# Side-chain preferences of an antibody Fv against a bacterial DUF4160 domain-containing protein

The starting design is an antibody Fv modelled against a bacterial DUF4160 domain-containing protein. All structures are computed, and each change in binding is a prediction rather than a measurement.

Starting design: VH: EVQLVQSGAEVKKPGASVKVSCKASGYTLADYFMHWVRQAPGQGLEWIGGILPKIGFTYYRRKFQGRVTMTADTSTSTVYMELSSLRSEDTAVYYCARDMSNPDVDEAGILYWGQGTLVTVSS VL: DVQVTQSPSSLSASVGDRVTITCRSSQSLLDSDGKNALSWYLHKPGKAPQLLIYDASNLESGVPDRFSGSGSGTDFTLTISSLQPEDFATYYCLQTRALPETFGQGTKVEIK

Target: MPTVLREKGFRFYFYSHEPNEPPHVHVDKGGASAKFWLQTGGVASATGFSAHDLTALHRLVRERRMKLLEAWHDFFGT

Backbone model:
């Protein structure tokens, strides 16, 4: 599970086992985890986050979306 | 100035649905987590769920899962909570309330509250 | 889910009394940024709840300084140093560490 970005305590990573799903990124911080769709910036799932962590996280995903999407395609050879 | 103005009191029969609106002003609705909280007569405050409109995120307390839906209309700056299959124990005052945090401010709490909407469920 | 329990459920007090209310969490509320995700609210019948204290110990703007919050981890306290007539109300703690957010059951402060 390679880390592709660390910012504001969030760790962004990909699972190698998910090449056939739409582009997405996994995020963890302090035992909480989430999955975001990179094409929309929308959340697929989130567990253990507070409301204020999610507020900060969605802005960060939005601001880094194109970089994360480029990293996805580089990682999965697409 | 942040204000949350809710729709008026509702009287419903068991089995019906109710949709409470919460019109926000003084801030960008989509950027903030909106909470819904209720208080039944003689009971404490109960968190129902919330919505972060920008990312399409909703979270419902398990006891309401399957009966509650929260939506937002950013063009009218309004959040809605719909509760279906109403029971007499759903009689309560329902509040919308905005989280104090934003993407730039790391402070946690529920600062701005709507005036409340009384929903009465009676035969 | 994180549970929070308040003590006492009710109390009777006189104007000028020092009042202490406790909130105990089933899990630590200390987040990875070092903040305690607990807030305190005052609630009177017919009015919306009012935020008093956020992040366990920070006094909200416009709240009188007779209110203070303390504690860390699982054990938290709201203190009213000298109770005033307007302070007779029900008080709630709220954990905001993780969704779903959960209120304590409330503490009713009544006039003696």
């Amino acid at each position: 599970m390679p880390t592709v970005l660390r910012e504001k305590g969030f760790r962004f990573y990909f699972y190698s086992h998910e090449p056939n799903e739409p582009p997405h990124v996994h995020v963890d911080k302090g035992g909480a985890s989430a999955k975001f769709w990179l094409q929309t910036g929308g959340v697929a799932s989130a567990t253990g986050f507070s409301a204020h962590d999610l507020t900060a996280l969605h802005r960060l995903v939005r601001e880094r979306r194109m970089k994360l999407l480029e990293a996805w395609h580089d990682f999965f050879g697409t | 100035e942040v204000q949350l103005v809710q729709s008026g009191a509702e009287v419903k029969k068991p089995g019906a649905s109710v949709k409470v609106s919460c019109k926000a002003s003084g801030y960008t609705l989509a950027d903030y987590f909106m909470h819904w909280v209720r208080q039944a007569p003689g009971q404490g405050l109960e968190w129902i769920g919330g919505i972060l409109p920008k990312i399409g995120f909703t979270y419902y307390r398990r006891k309401f899962q399957g009966r509650v839906t929260m939506t937002a209309d950013t063009s009218t700056s309004t959040v809605y909570m719909e509760l279906s299959s109403l029971r007499s124990e759903d009689t309560a005052v329902y509040y919308c309330a905005r989280d104090m945090s934003n993407p730039d401010v790391d402070e946690a709490g529920i600062l701005y509250w709507g005036q409340g909407t009384l929903v009465t469920v009676s035969s | 889910d994180v549970q929070v329990t308040q003590s006492p459920s009710s109390l009777s007090a006189s104007v000028g009394d020092r009042v202490t209310i406790t909130c105990r969490s089933s899990q630590s509320l200390l987040d990875s940024d070092g903040k305690n995700a607990l807030s305190w609210y005052l609630h009177k019948p017919g009015k919306a709840p009012q935020l008093l204290i956020y992040d366990a110990s920070n006094l909200e703007s416009g709240v009188p300084d007779r209110f203070s919050g303390s504690g860390s981890g699982t054990d938290f306290t709201l203190t009213i140093s000298s109770l005033q007539p307007e302070d007779f109300a029900t008080y709630y703690c709220l954990q905001t560490r993780a969704l779903p957010e959960t209120f304590g059951q409330g503490t009713k402060v009544e006039i003696k």

Residues are numbered sequentially along each chain, not by an antibody scheme. The Fv sits mainly on a helical stretch of the target from A51 to R62. In CDR-H1, heavy F33 rests on target A51. In CDR-H2, heavy L52, K54, I55 and F57 together cover target F36, V43, A46, L54 and H58. CDR-H3 meets target H52 through heavy S101, D106 and A108, while heavy P103 lies against target T55 and R59, and heavy D104 forms a salt bridge with that arginine. Light D33 pairs with target K29, and light L99 makes a backbone-to-backbone hydrogen bond with target F49, in the loop preceding the helix.

Each design is made from the running best, initially this Fv, and compared with it.

## 1. Heavy L52I

With heavy L52I, the Fv is expected to be a stronger binder. This CDR-H2 side chain keeps its contact with target L54 and exchanges target H58 for T55, while heavy N102 gains a backbone hydrogen bond to target H52. Isoleucine is hydrophobic like leucine but branches closer to the backbone, a shape that may fit the helix better. The design becomes the running best.

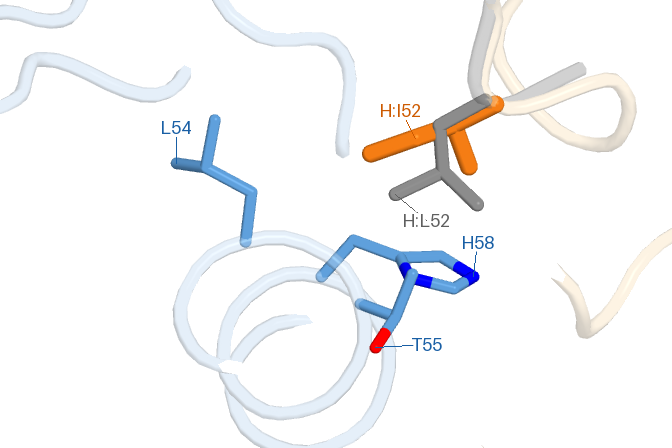
Heavy L52I beside target L54, T55 and H58, with the old side chain in gray, the new one in orange and target residues in blue. Dashes in these pictures mark polar contacts in a single prediction; a bond that most other predictions lack is treated as absent in the text.

## 2. Heavy N102S

Heavy N102S leaves expected binding about the same. In CDR-H3, the asparagine's backbone hydrogen bond to target H52 gives way to a glancing contact with target T55. Elsewhere, heavy D31 gains a backbone hydrogen bond to target H58 and a salt bridge with target R62, which may offset the loss. The running best keeps asparagine.

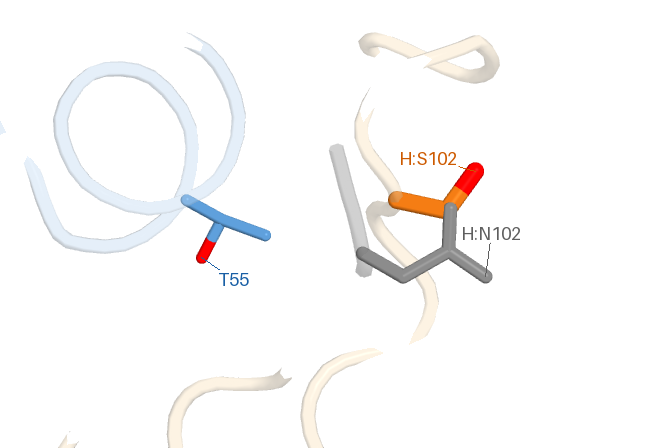
Heavy N102S beside target T55.

## 3. Light L99K

Light L99K is expected to give a much weaker binder. Besides its backbone bond to target F49, the CDR-L3 leucine rests against target S50 and A51. With lysine, the Fv cannot be placed reliably, so its contacts are unknown. One plausible cost is bringing a charge into a site that suits a nonpolar group. Leucine is retained.

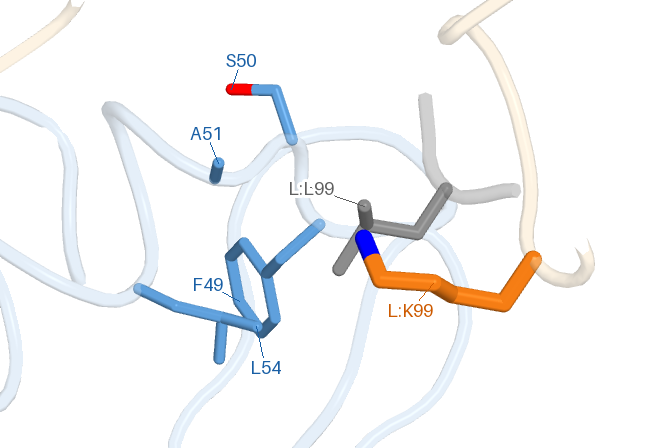
Light L99K with target F49, S50, A51 and L54.

## 4. Light L99R

The design carrying light L99R is also expected to be a far weaker binder, and is set aside. No dependable binding geometry emerges to compare with leucine's fit against target F49, S50 and A51. Arginine, like lysine, is long and positively charged, and either property could be unwelcome where the target's loop enters the helix.

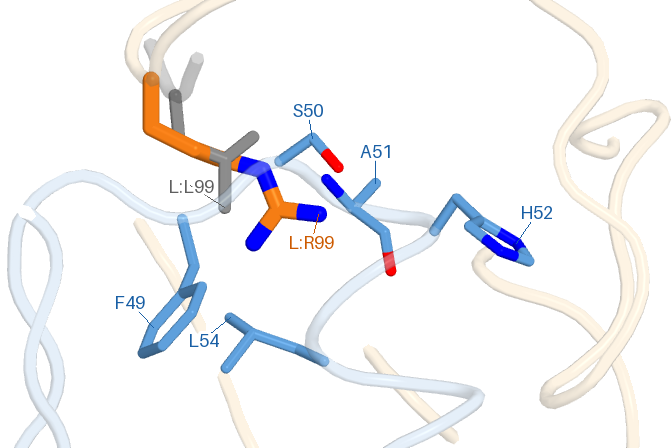
Light L99R laid onto the earlier design's pose, with target F49, S50, A51, H52 and L54.

## 5. Heavy D104S

Heavy D104S yields a binder expected to be about as strong as the running best. The salt bridge from CDR-H3 to target R59 disappears, and serine finds no lasting partner. The ion pair may be worth little once the cost of shedding water is paid, or new contacts, such as heavy I52 with target H58, may compensate. Aspartate stays.

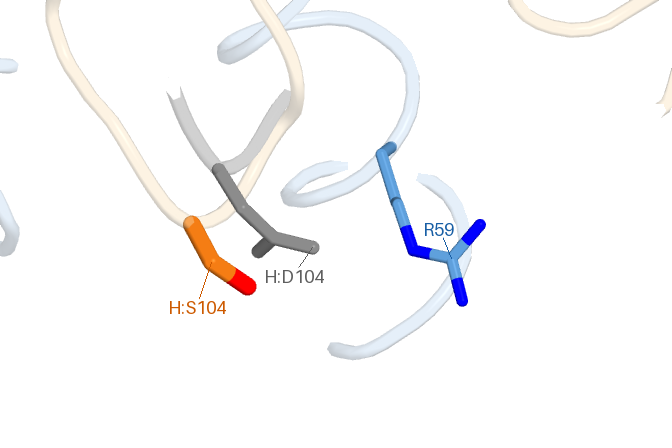
Heavy D104S beside target R59.

## 6. Light L99W

With light L99W, a much weaker binder is expected. The placement of the Fv becomes uncertain, leaving no trustworthy counterpart to leucine's contacts with target F49, S50 and A51. Tryptophan is uncharged, so charge alone cannot explain the results at this position; limited room would fit lysine, arginine and tryptophan alike. The running best is unchanged.

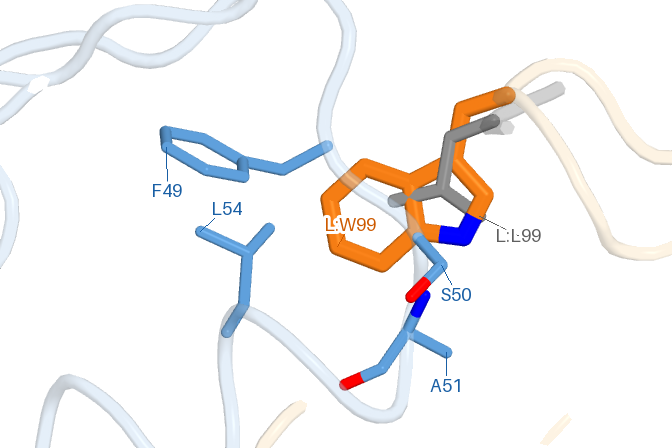
Light L99W laid onto the earlier design's pose, with target F49, S50, A51 and L54.

## 7. Heavy P103Q

Heavy P103Q is expected to make the Fv a far weaker binder. Proline lies against target T55 and R59, whereas glutamine touches target A56 and R59. So modest a shift hardly explains the size of the loss. Proline also restricts the backbone, and may hold CDR-H3 in a shape that matches the helix. It is kept.

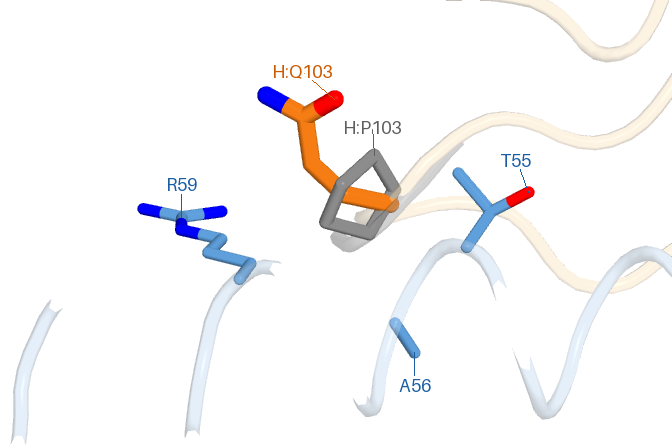
Heavy P103Q with target T55, A56 and R59.

## 8. Heavy D31Y

Heavy D31Y produces what is expected to be a stronger binder. The CDR-H1 aspartate only grazes target T55, whereas tyrosine lies against target H58 and R62 and makes a backbone hydrogen bond to that histidine. Its broad ring probably covers helical surface that the short acid leaves unused. Heavy S101 and N102 lose contacts with target H52, apparently at a tolerable cost. This design, carrying heavy D31Y/L52I, becomes the running best.

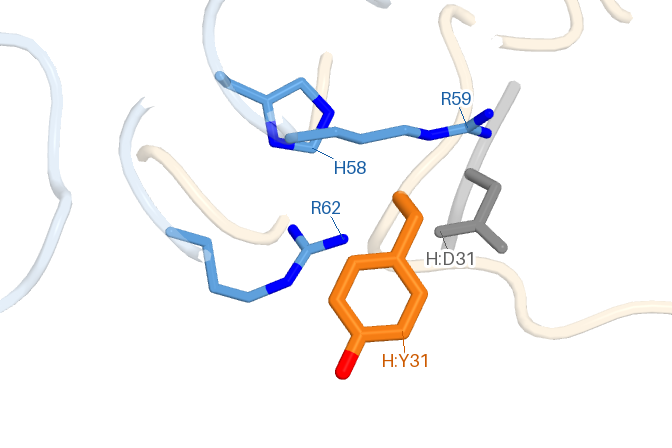
Heavy D31Y with target H58, R59 and R62.

## 9. Heavy F57Y

After heavy F57Y, the Fv is again expected to be a stronger binder. The CDR-H2 ring stays on target V43 and L54, leaves target A46 and reaches target H58. Heavy Y31 meanwhile shifts from target H58 and R62 to T55 and R59. The added hydroxyl may suit the polar edge of this hydrophobic patch, although no hydrogen bond from it is evident. The substitution is carried forward, giving heavy D31Y/L52I/F57Y.

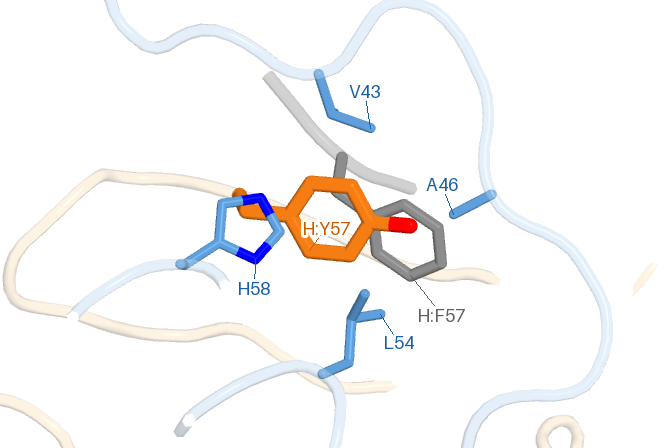
Heavy F57Y with target V43, A46, L54 and H58.

## 10. Heavy S101V

The heavy S101V design is expected to be a weaker binder. In the running best, this CDR-H3 serine is back against target H52; valine touches both that histidine and target T55. However, heavy Y31 and I52 lose target T55, and heavy Y57 loses target H58. The extra bulk may gain its contact by displacing better-placed neighbours, and serine is retained.

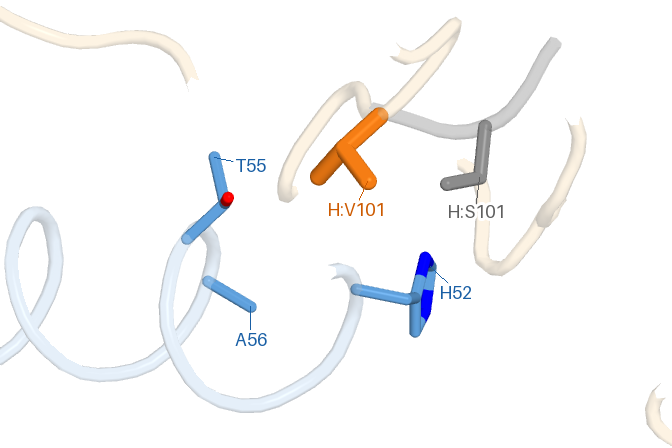
Heavy S101V with target H52, T55 and A56.

## 11. Heavy I52L

Heavy I52L, which restores the starting residue, is expected to give a much weaker binder. Isoleucine contacts target T55 and H58, whereas leucine contacts target L54 and H58. Heavy Y31 also moves from target T55 and R59 to R62. The preference for isoleucine thus persists alongside the new tyrosines, suggesting that the position of the branch matters. Isoleucine stays.

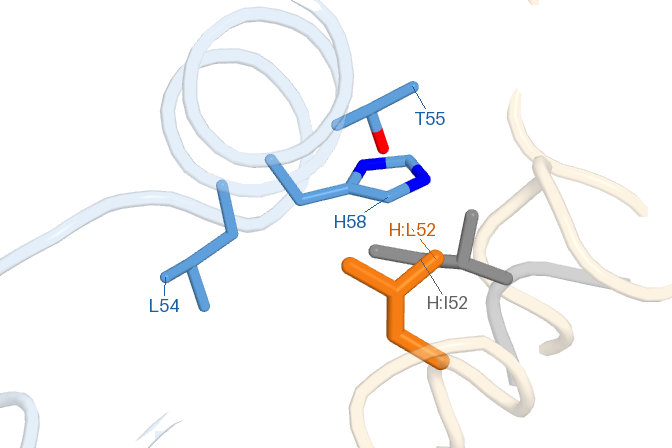
Heavy I52L with target L54, T55 and H58.

## 12. Heavy F33E

With heavy F33E, the Fv is expected to be a far weaker binder. The CDR-H1 phenylalanine covers target A51, but the glutamate design has no reliable arrangement on the target. An alanine methyl group offers a carboxylate nothing in return for lost hydration, which may explain the preference for the ring. The substitution is dropped.

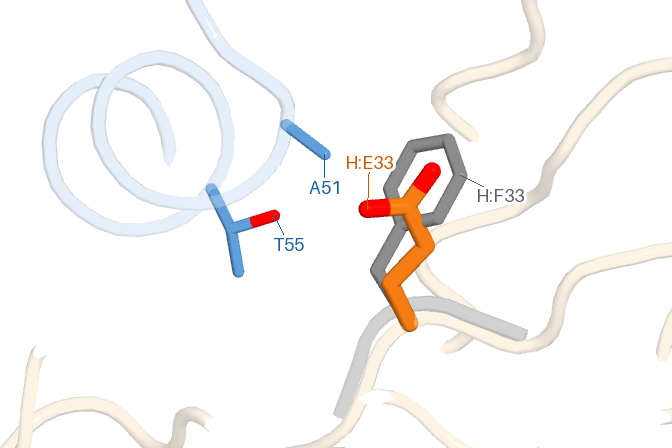
Heavy F33E laid onto the earlier design's pose, with target A51 and T55.

## 13. Light L99I

Light L99I makes no appreciable difference to expected binding. Isoleucine preserves the backbone bond to target F49 and the contact with target A51, while trading target S50 for L54. Set against lysine, arginine and tryptophan, this suggests that the site accepts a medium-sized aliphatic group with either branching pattern. The running best keeps leucine.

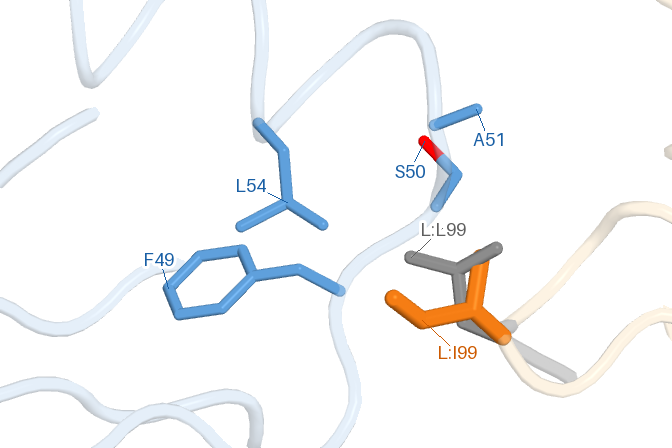
Light L99I with target F49, S50, A51 and L54.

## 14. Heavy I52Q

For heavy I52Q, the expectation is a much weaker binder. Glutamine still touches target T55 but loses target H58, and heavy Y31 comes away from target T55 and R59. Reaching the threonine is evidently not enough. Together with leucine, glutamine points to a need for both nonpolar character and early branching, so isoleucine remains.

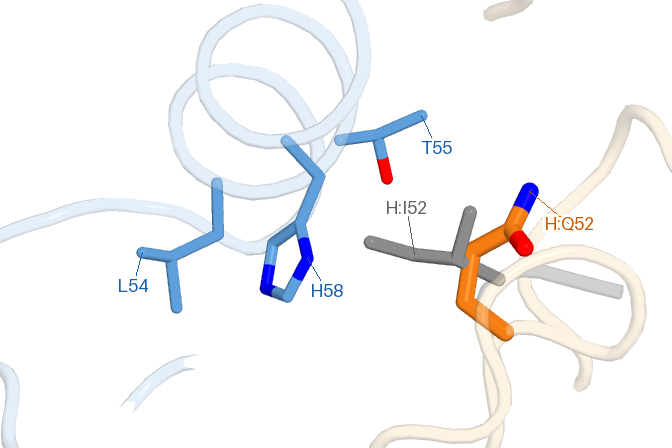
Heavy I52Q with target L54, T55 and H58.

## 15. Heavy I55Q

Heavy I55Q is likewise expected to yield a far weaker binder, and is not kept. Both side chains at this CDR-H2 position rest on target H58, so their direct contacts do not explain the difference. Heavy Y31 and P103 lose target T55, hinting that a flexible, polar replacement unsettles the wider fit.

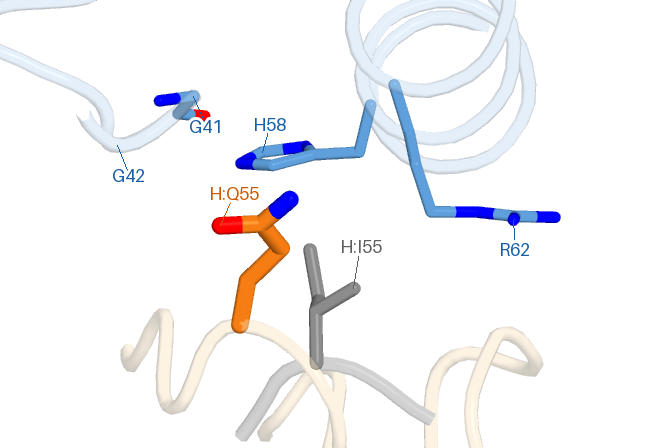
Heavy I55Q with target G41, G42, H58 and R62.

## 16. Heavy Y31E

The Fv bearing heavy Y31E is expected to be a weaker binder. Glutamate replaces the ring's packing against target T55 and R59 with a salt bridge to that arginine, while heavy D104 loses a salt bridge that the running best makes with target K8. Both acids tried here rank below tyrosine, suggesting that covering the surface is worth more than matching its charge. Tyrosine is retained.

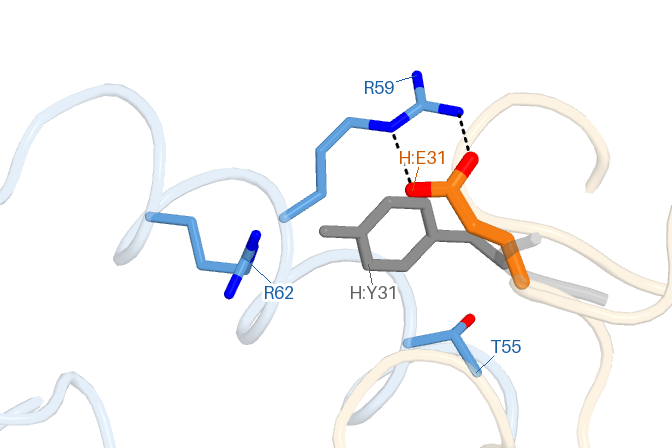
Heavy Y31E with target T55, R59 and R62.

## 17. Light R97N

Light R97N is expected to give a weaker binder. The CDR-L3 arginine only brushes target G30, G48, F49 and S50, and asparagine keeps these faint contacts except for target G30. This explains little, although the shorter reach, the lost charge or the departure of heavy Y31 from target T55 could contribute. Arginine stays.

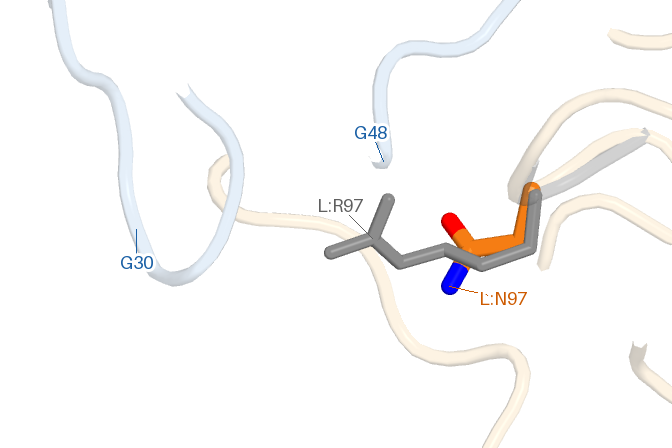
Light R97N with target G30 and G48.

## The final design and what the target favors

The best design overall is design 9, heavy D31Y/L52I/F57Y. It is expected to be a much stronger binder than the starting Fv, and its interface is predicted with confidence.

Final design: VH: EVQLVQSGAEVKKPGASVKVSCKASGYTLAYYFMHWVRQAPGQGLEWIGGIIPKIGYTYYRRKFQGRVTMTADTSTSTVYMELSSLRSEDTAVYYCARDMSNPDVDEAGILYWGQGTLVTVSS VL: DVQVTQSPSSLSASVGDRVTITCRSSQSLLDSDGKNALSWYLHKPGKAPQLLIYDASNLESGVPDRFSGSGSGTDFTLTISSLQPEDFATYYCLQTRALPETFGQGTKVEIK

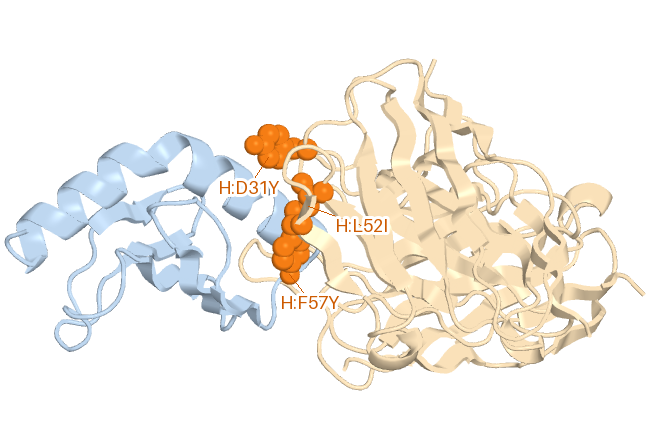
The whole final complex, with the target in pale blue, the binder in pale orange and the side chains that differ from the start as orange spheres.

The predictions favor a binder that covers the target helix with well-fitted aliphatic and aromatic side chains. In CDR-H1, they prefer tyrosine to an acid at heavy 31, against target T55 and R59, and phenylalanine to glutamate at heavy 33, over target A51. In CDR-H2, they favor isoleucine at heavy 52 and 55 and tyrosine at heavy 57, all gathered around target H58. CDR-H3 fares better with a small serine at heavy 101 and proline at heavy 103. Light 99 takes leucine or isoleucine, with its backbone bonded to target F49, and light 97 prefers arginine to asparagine. Heavy 102 and 104 are more permissive, each accepting serine.

The changes to avoid, on these predictions, are long charged or bulky residues at light 99, glutamine at heavy 52, 55 or 103, and an acid at heavy 33. Even leucine at heavy 52 is costly, as is, to a lesser degree, valine at heavy 101. Although the helix presents arginines, a salt bridge to target R59 appears to be worth less than close packing along its surface.